# A helical minibinder on a phage tail protein

The starting design was a 90-residue minibinder that laid its second and third helices across a tail protein from unclassified Dolichocephalovirinae. All structures and outcomes here were computed, and none was measured.

Target: MANTPILDIPQVSPNQNQKESTINTAVSILEQASNTALAITLTGDRTLTKAQFTRAFHLRFSGQPAAAVITLPATARFFAASNEGSANLTLRSSPTGASVVLAAGDRRLIISDGADVFLLTA

Starting binder: SRMEKDLEAFKAEYEKIKDLGDEDALVALFLKVLDKHDEHHAENQALLAKMAKKGDPKANEKKAMENHKMINEYTALFASIEAKVLKLNQ

Predicted structure:
Amino acid sequence: MANTPILDIPQVSPNQNQKESTINTAVSILEQASNTALAITLTGDRTLTKAQFTRAFHLRFSGQPAAAVITLPATARFFAASNEGSANLTLRSSPTGASVVLAAGDRRLIISDGADVFLLTA
Amino acid sequence: SRMEKDLEAFKAEYEKIKDLGDEDALVALFLKVLDKHDEHHAENQALLAKMAKKGDPKANEKKAMENHKMINEYTALFASIEAKVLKLNQ
């Protein structure tokens, strides 16, 4: 059984033993993706892993010494991001798609469709 | 909304089976709800991306908050089913 396409949740297989373990994992991932925050300390440009992008709702960036580009996995997600550092961050999914810029102190709700990244809030 | 109507139907299904001691029925419901949740989530993300291009921040925020609330309500149902499955496997 393939993992779910957005949150990458393992699914119960036909005739699987100990189905409760797989269900526990699924509920944990759902709660993390919708209700938790992840602090990400940057040293420059960063490509996020799928787990970093999907195991929290709110991504809190800091530490960048200069303006940096954050590359998101090509996974459609609604999420929150904060720039807690002092330099601009550009969030993008594809090199040719729309991107968003977070100035120092910005806290924004964001949507990615896997290619284009948009602000949902002013 | 359709997402809300589906959730209410799933809650009704859950109430019918929650105390029957039937792990297979609970797992089947969990998977059915997960499939529908994923379908609604994908549709909602596509709509929000389309709305973001129009640049109405207040409407976008309202829709995003409604979607987030619904995701949390689905998660509560998942957790309820999980608790029943765990109890059967003690």

At one end, binder Phe30, Phe78 and Glu82 covered a target helix bearing Ile23, Val27 and Leu30. At the other, binder Leu48, Ala52 and Ala64 rested on strands bearing target Phe78, Ile111 and Phe118. The binder's second helix also ran alongside the target's N-terminal loop.

## The target helix and neighbouring strands

Thr75Ile gave what was predicted to be a better binder than the start. Both side chains, on the third helix, lay against target Leu30 and Glu31, so the gain probably came from offering that leucine more hydrocarbon in place of a hydroxyl. This variant became the parent, the design on which further mutations were made.

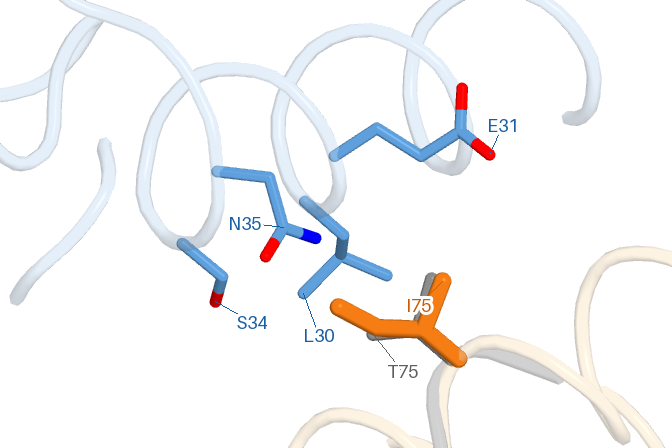
Thr75Ile, with the old side chain gray, the new one orange, and target Leu30, Glu31, Ser34 and Asn35 blue. Each close-up shows one of several predicted models, with close polar atoms joined by dashes; the text follows the consensus of the predictions, so the two can differ.

Modelled binding by the Gln45Asn variant far surpassed that of the parent. The shorter amide, on the second helix, stayed against target Arg77 and Ile111 but moved its hydrogen bond from the backbone of target Phe78 to that of Ala76. Binder Asn72 also gained a hydrogen bond to target Ser34, suggesting that both helices sat more comfortably. The mutation was kept.

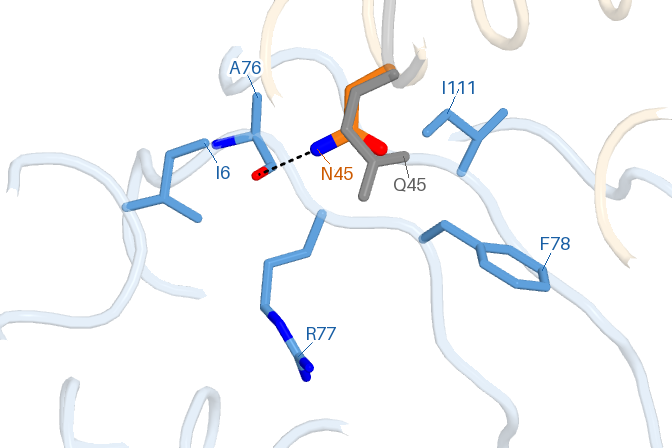
Gln45Asn beside target Ala76, Arg77, Phe78 and Ile111.

With Ile75Arg, the complex was expected to form far less readily. Arginine still touched target Leu30 and Glu31 and added a hydrogen bond to Ser34, but binder Asn72 lost its bond to target Asn35. A long, charged side chain seemed to disturb a site suited to a compact, nonpolar one, and Ile75 stayed.

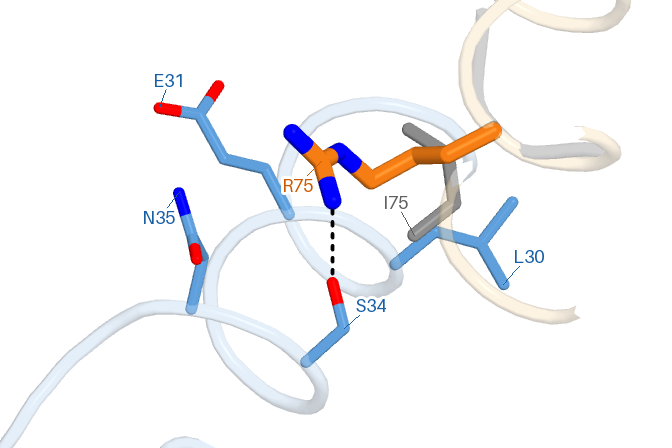
Ile75Arg beside target Leu30, Glu31, Ser34 and Asn35.

## The N-terminal loop and the helix face

Asp38Leu made a poorer predicted binder than the parent. Leucine met target Thr4 as aspartate had, but along the second helix, binder Leu34 lost target Thr4 and Gln11, and binder His41 lost target Ile6. The greasier side chain apparently unsettled the fit against the loop.

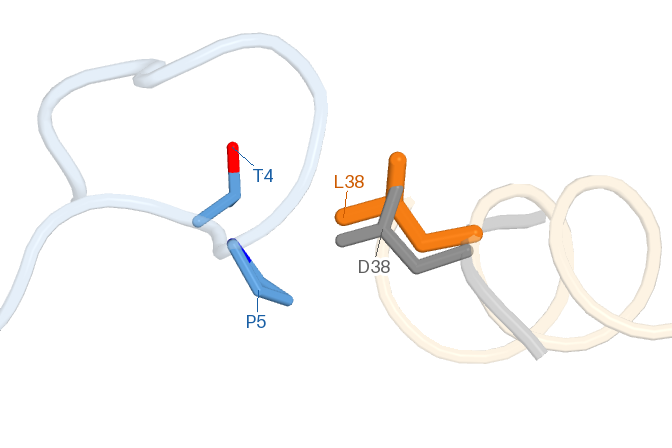
Asp38Leu near target Thr4 and Pro5.

Computed binding by Leu34Ala/Phe78Met/Glu82His trailed far behind the parent's. In the parent, binder Leu34 touched target Thr4 and Gln11, binder Phe78 covered target Leu30, and binder Glu82 hydrogen-bonded to target Asn24. The variant could not be placed reliably, and this step alone could not apportion the blame.

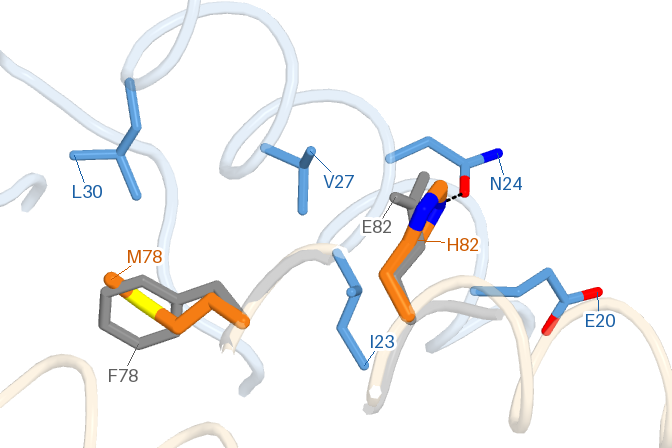
Glu82His and Phe78Met facing target Ile23, Asn24, Val27 and Leu30.

With Glu82Tyr alone, the complex was predicted to form much less readily. The glutamate, on the third helix, had lain across target Ile23 and Val27 while bonding to Asn24. A bulky phenol may not fit there, though no dependable bound structure emerged to show it.

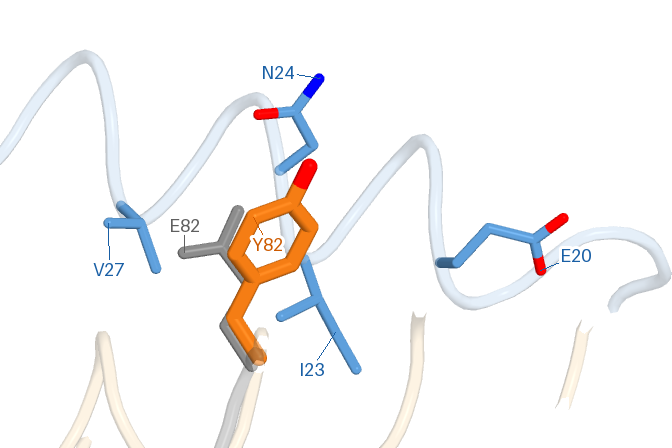
Glu82Tyr facing target Glu20, Ile23, Asn24 and Val27.

## The two ends of the interface

Ala52Gly left the binder about level with the parent in predicted affinity. The alanine, late in the second helix, had rested on target Phe118, whereas glycine only grazed Phe118, Leu119 and Leu120. Binder Leu34 also lost target Gln11. The methyl seemed to contribute little, and the parent was retained.

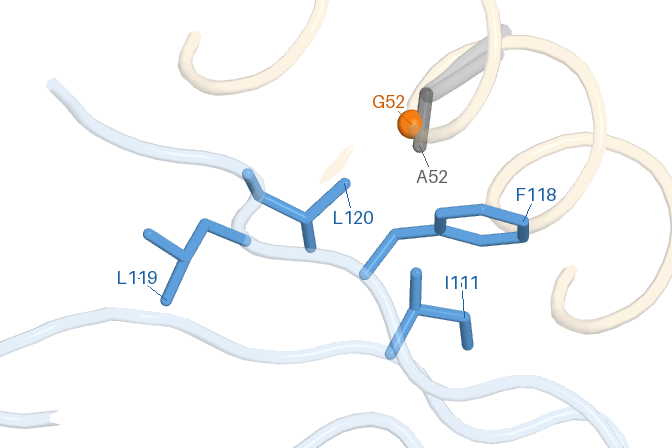
Ala52Gly near target Phe118, Leu119 and Leu120.

Predicted binding by Phe30Lys/His37Phe/Lys53Arg fell far short of the parent's. Binder Phe30 had covered target Ile23, Ala26 and Val27, binder His37 had brushed target Leu30, and binder Lys53 had leaned on target Phe118. The variant found no convincing placement. Putting a charge on the hydrophobic helix face was the likeliest cause, but Phe30Lys was never tried alone.

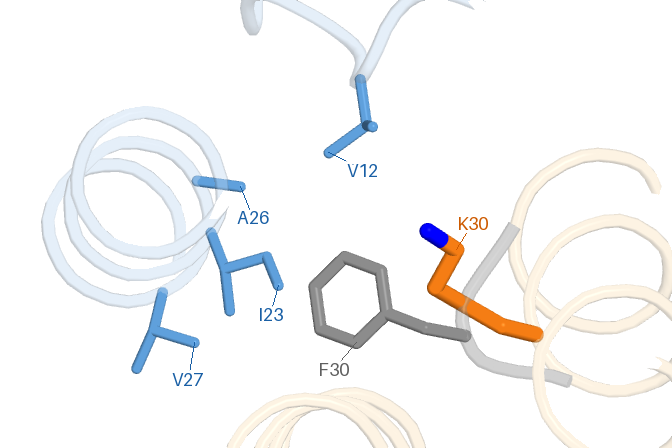
Phe30Lys facing target Val12, Ile23, Ala26 and Val27.

Ala52Tyr was expected to make the complex much harder to form. Tyrosine reached target Leu119 as well as Phe118, and binder Leu86 gained target Asn24. However, binder Leu48, Asn60 and Glu82 lost their packing against target Phe78, Leu120 and Asn24, respectively. Since glycine had been tolerated, the ring was probably too large for this spot.

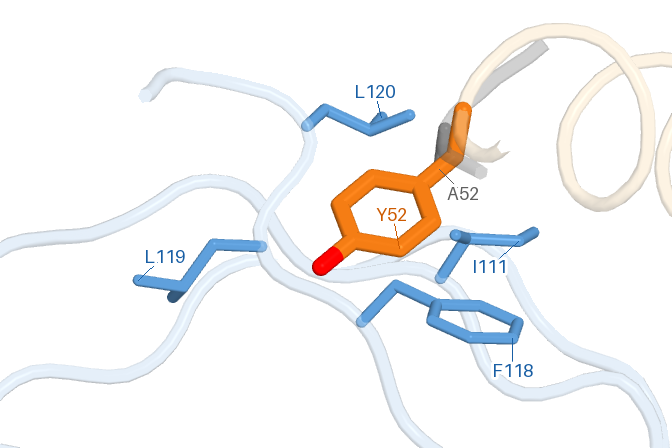
Ala52Tyr near target Ile111, Phe118, Leu119 and Leu120.

Asn60Tyr yielded a weaker binder in the modelling. Asparagine, early in the third helix, had sat against target Leu120, which tyrosine scarcely reached. New contacts appeared, including a salt bridge from binder Lys53 to target Asp116, but binder Leu48 left target Phe78 and Leu120, and binder Pro57 left target Ala122. The lost hydrophobic packing presumably outweighed the gains.

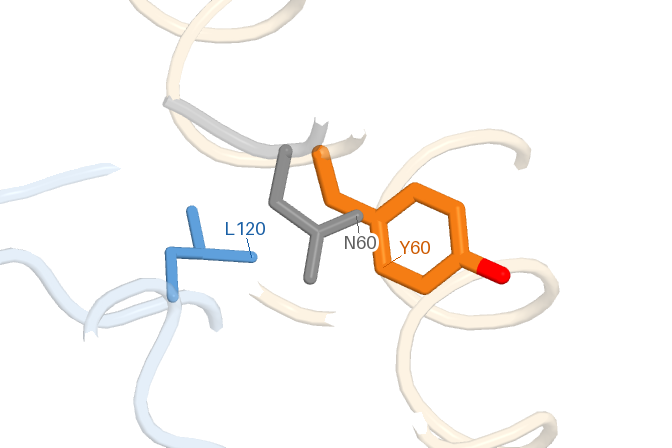
Asn60Tyr beside target Leu120.

## Along the loop and the target helix

Computed binding by the Leu31Gln variant exceeded that of the parent. Leucine, on the second helix, had touched target Val12, whereas glutamine hydrogen-bonded to target Gln11. Binder His41 gained target Leu7, while binder Leu34 gave up target Gln11. This stretch of loop seemed to favor a polar partner, and Gln31 joined Asn45 and Ile75 in the parent.

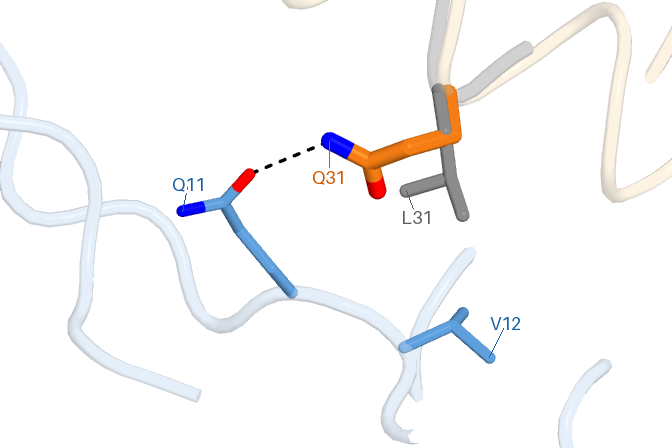
Leu31Gln beside target Gln11 and Val12.

With Ala42Ser/Glu82His/Val85Asp, the complex was predicted to form less readily. Serine, like alanine, only skimmed target Ile6, and histidine kept the glutamate's contacts, including the bond to target Asn24. Binder Asp85, however, lost the valine's contact with target Ile23 and brought a negative charge close to target Glu20. Binder Val27 and His41 also lost target Ile23 and Leu7, respectively. Repulsion was a plausible cause, though not one this step isolated.

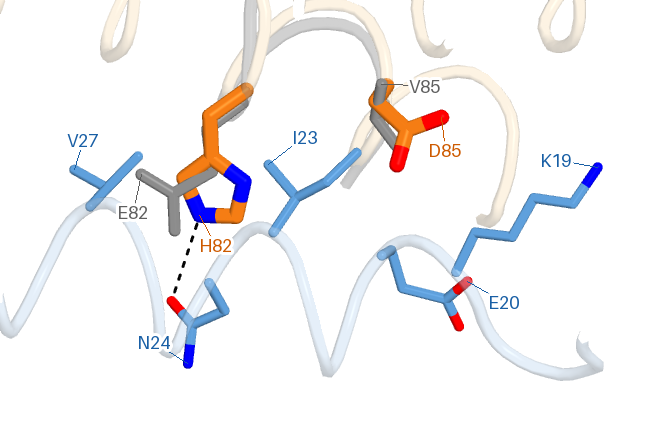
Glu82His and Val85Asp facing target Glu20, Ile23, Asn24 and Val27.

Phe78Met in the binder was predicted to be on par with the parent. Methionine covered target Leu30 as the ring had, suggesting that a nonpolar side chain sufficed. Binder Asn45 gained packing against target Ala76, while binder Ile75 lost target Glu31. The mutation was not kept.

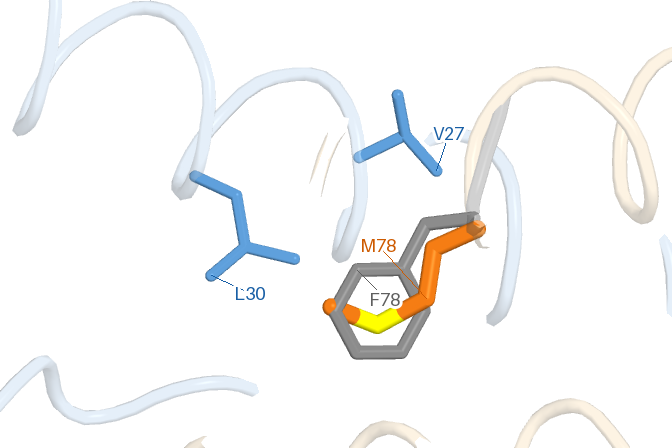
Binder Phe78Met beside target Val27 and Leu30.

Modelled binding by Leu34Ala lagged far behind the parent's. Leucine had reached target Thr4, whereas alanine made no lasting contact, and binder Glu82 lost its hydrogen bond to target Asn24. The leucine's bulk may brace the second helix against the loop. Its removal could also have contributed to the earlier Leu34Ala/Phe78Met/Glu82His result.

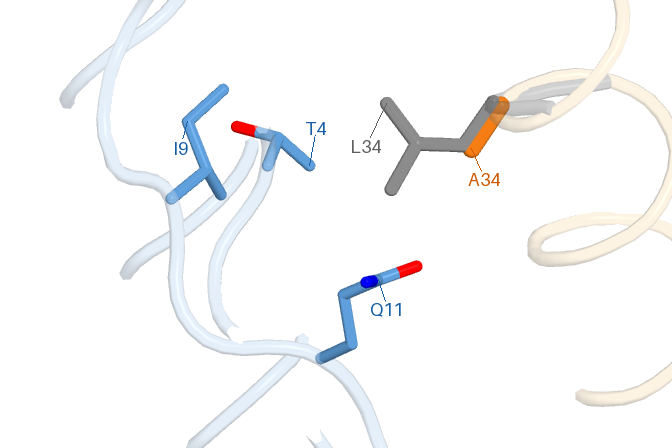
Leu34Ala near target Thr4, Ile9 and Gln11.

With Asn72Asp, the complex was expected to form about as readily as before. Both side chains hydrogen-bonded from the third helix to target Ser34 and Asn35, so a short acceptor appeared adequate whether charged or neutral. The parent kept Asn72.

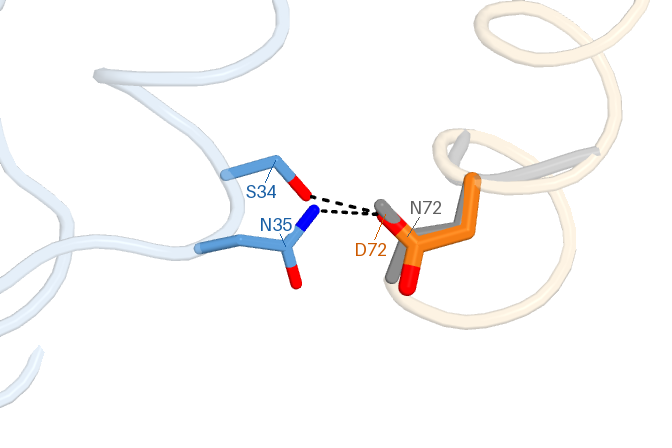
Asn72Asp beside target Ser34 and Asn35.

Leu34His produced a poorer predicted binder. Histidine touched target Ile9 instead of Thr4, binder Asn45 lost its bond to the backbone of target Ala76, and binder Val85 slipped off target Ile23. Together with the alanine result, this suggested that both size and nonpolar character mattered here.

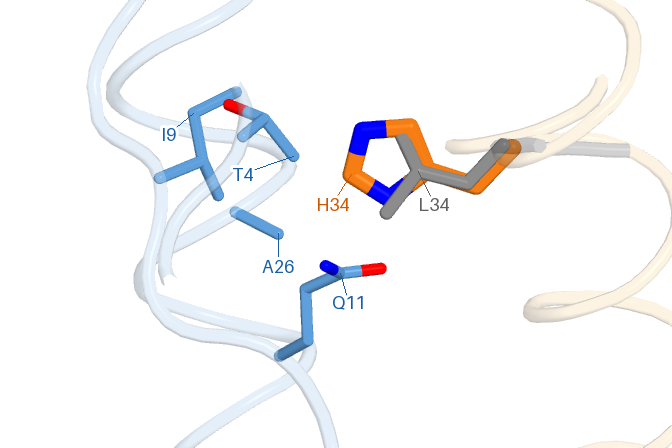
Leu34His near target Thr4, Ile9, Gln11 and Ala26.

## Where the loop meets the strands

Predicted binding by His41Tyr/Asn67Val/Leu86Asn surpassed the parent's. Binder Tyr41 kept the histidine's contacts with target Ile6 and Leu7 and added a hydrogen bond to Arg77. Binder Val67 settled against target Phe78, where asparagine had had no consistent partner. Binder Asn86 traded the leucine's contact with target Glu20 for a hydrogen bond to target Asn24, a bond that binder Glu82 gave up. Elsewhere, binder Leu34 gained target Ile9, and binder Asn45 left target Ile111 but bonded to the backbone of target Phe78. The mutations were kept together, and none could be credited separately.

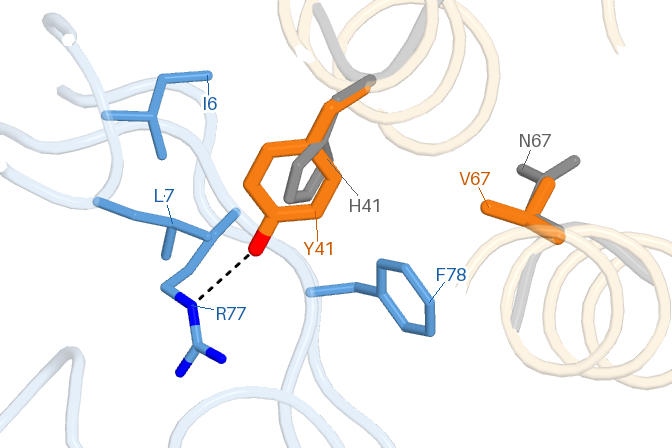
His41Tyr and Asn67Val beside target Ile6, Leu7, Arg77 and Phe78.

## The whole interface

The best design carried Leu31Gln/His41Tyr/Gln45Asn/Asn67Val/Thr75Ile/Leu86Asn. Its interface was modelled confidently, and it was predicted to bind far better than the start.

Final binder: SRMEKDLEAFKAEYEKIKDLGDEDALVALFQKVLDKHDEHYAENNALLAKMAKKGDPKANEKKAMEVHKMINEYIALFASIEAKVNKLNQ

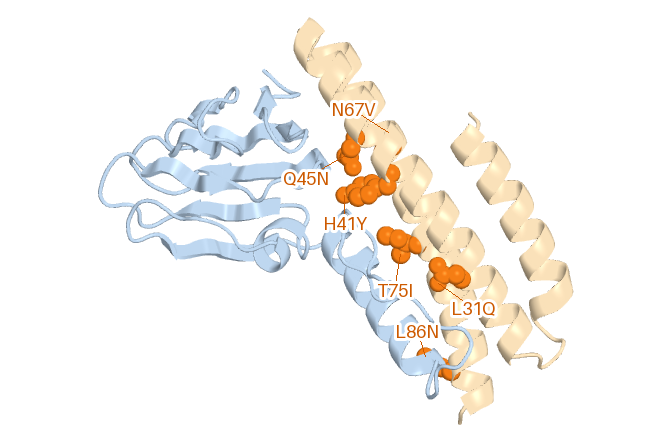
The final complex, with the target pale blue, the binder pale orange and side chains that differ from the start as orange spheres.

The predictions favored nonpolar cover for the target helix, with isoleucine at binder position 75, phenylalanine or methionine at 78 and, judging only from combined mutations, Phe30 and Val85. Against the loop they favored binder Leu34, flanked by polar Gln31 and Asp38. Near the strands they favored the short amide of binder Asn45 bonding to the target backbone, with binder Leu48 keeping its hydrophobic contacts. Binder Tyr41, Val67 and Asn86 were favored as a set, while position 72 accepted asparagine or aspartate.

They argued against tyrosine at binder positions 52, 60 and 82, arginine at 75, leucine at 38, and alanine or histidine at 34. Less directly, they also warned against placing a charge on the hydrophobic face of the target helix or an acid at binder position 85, beside target Glu20.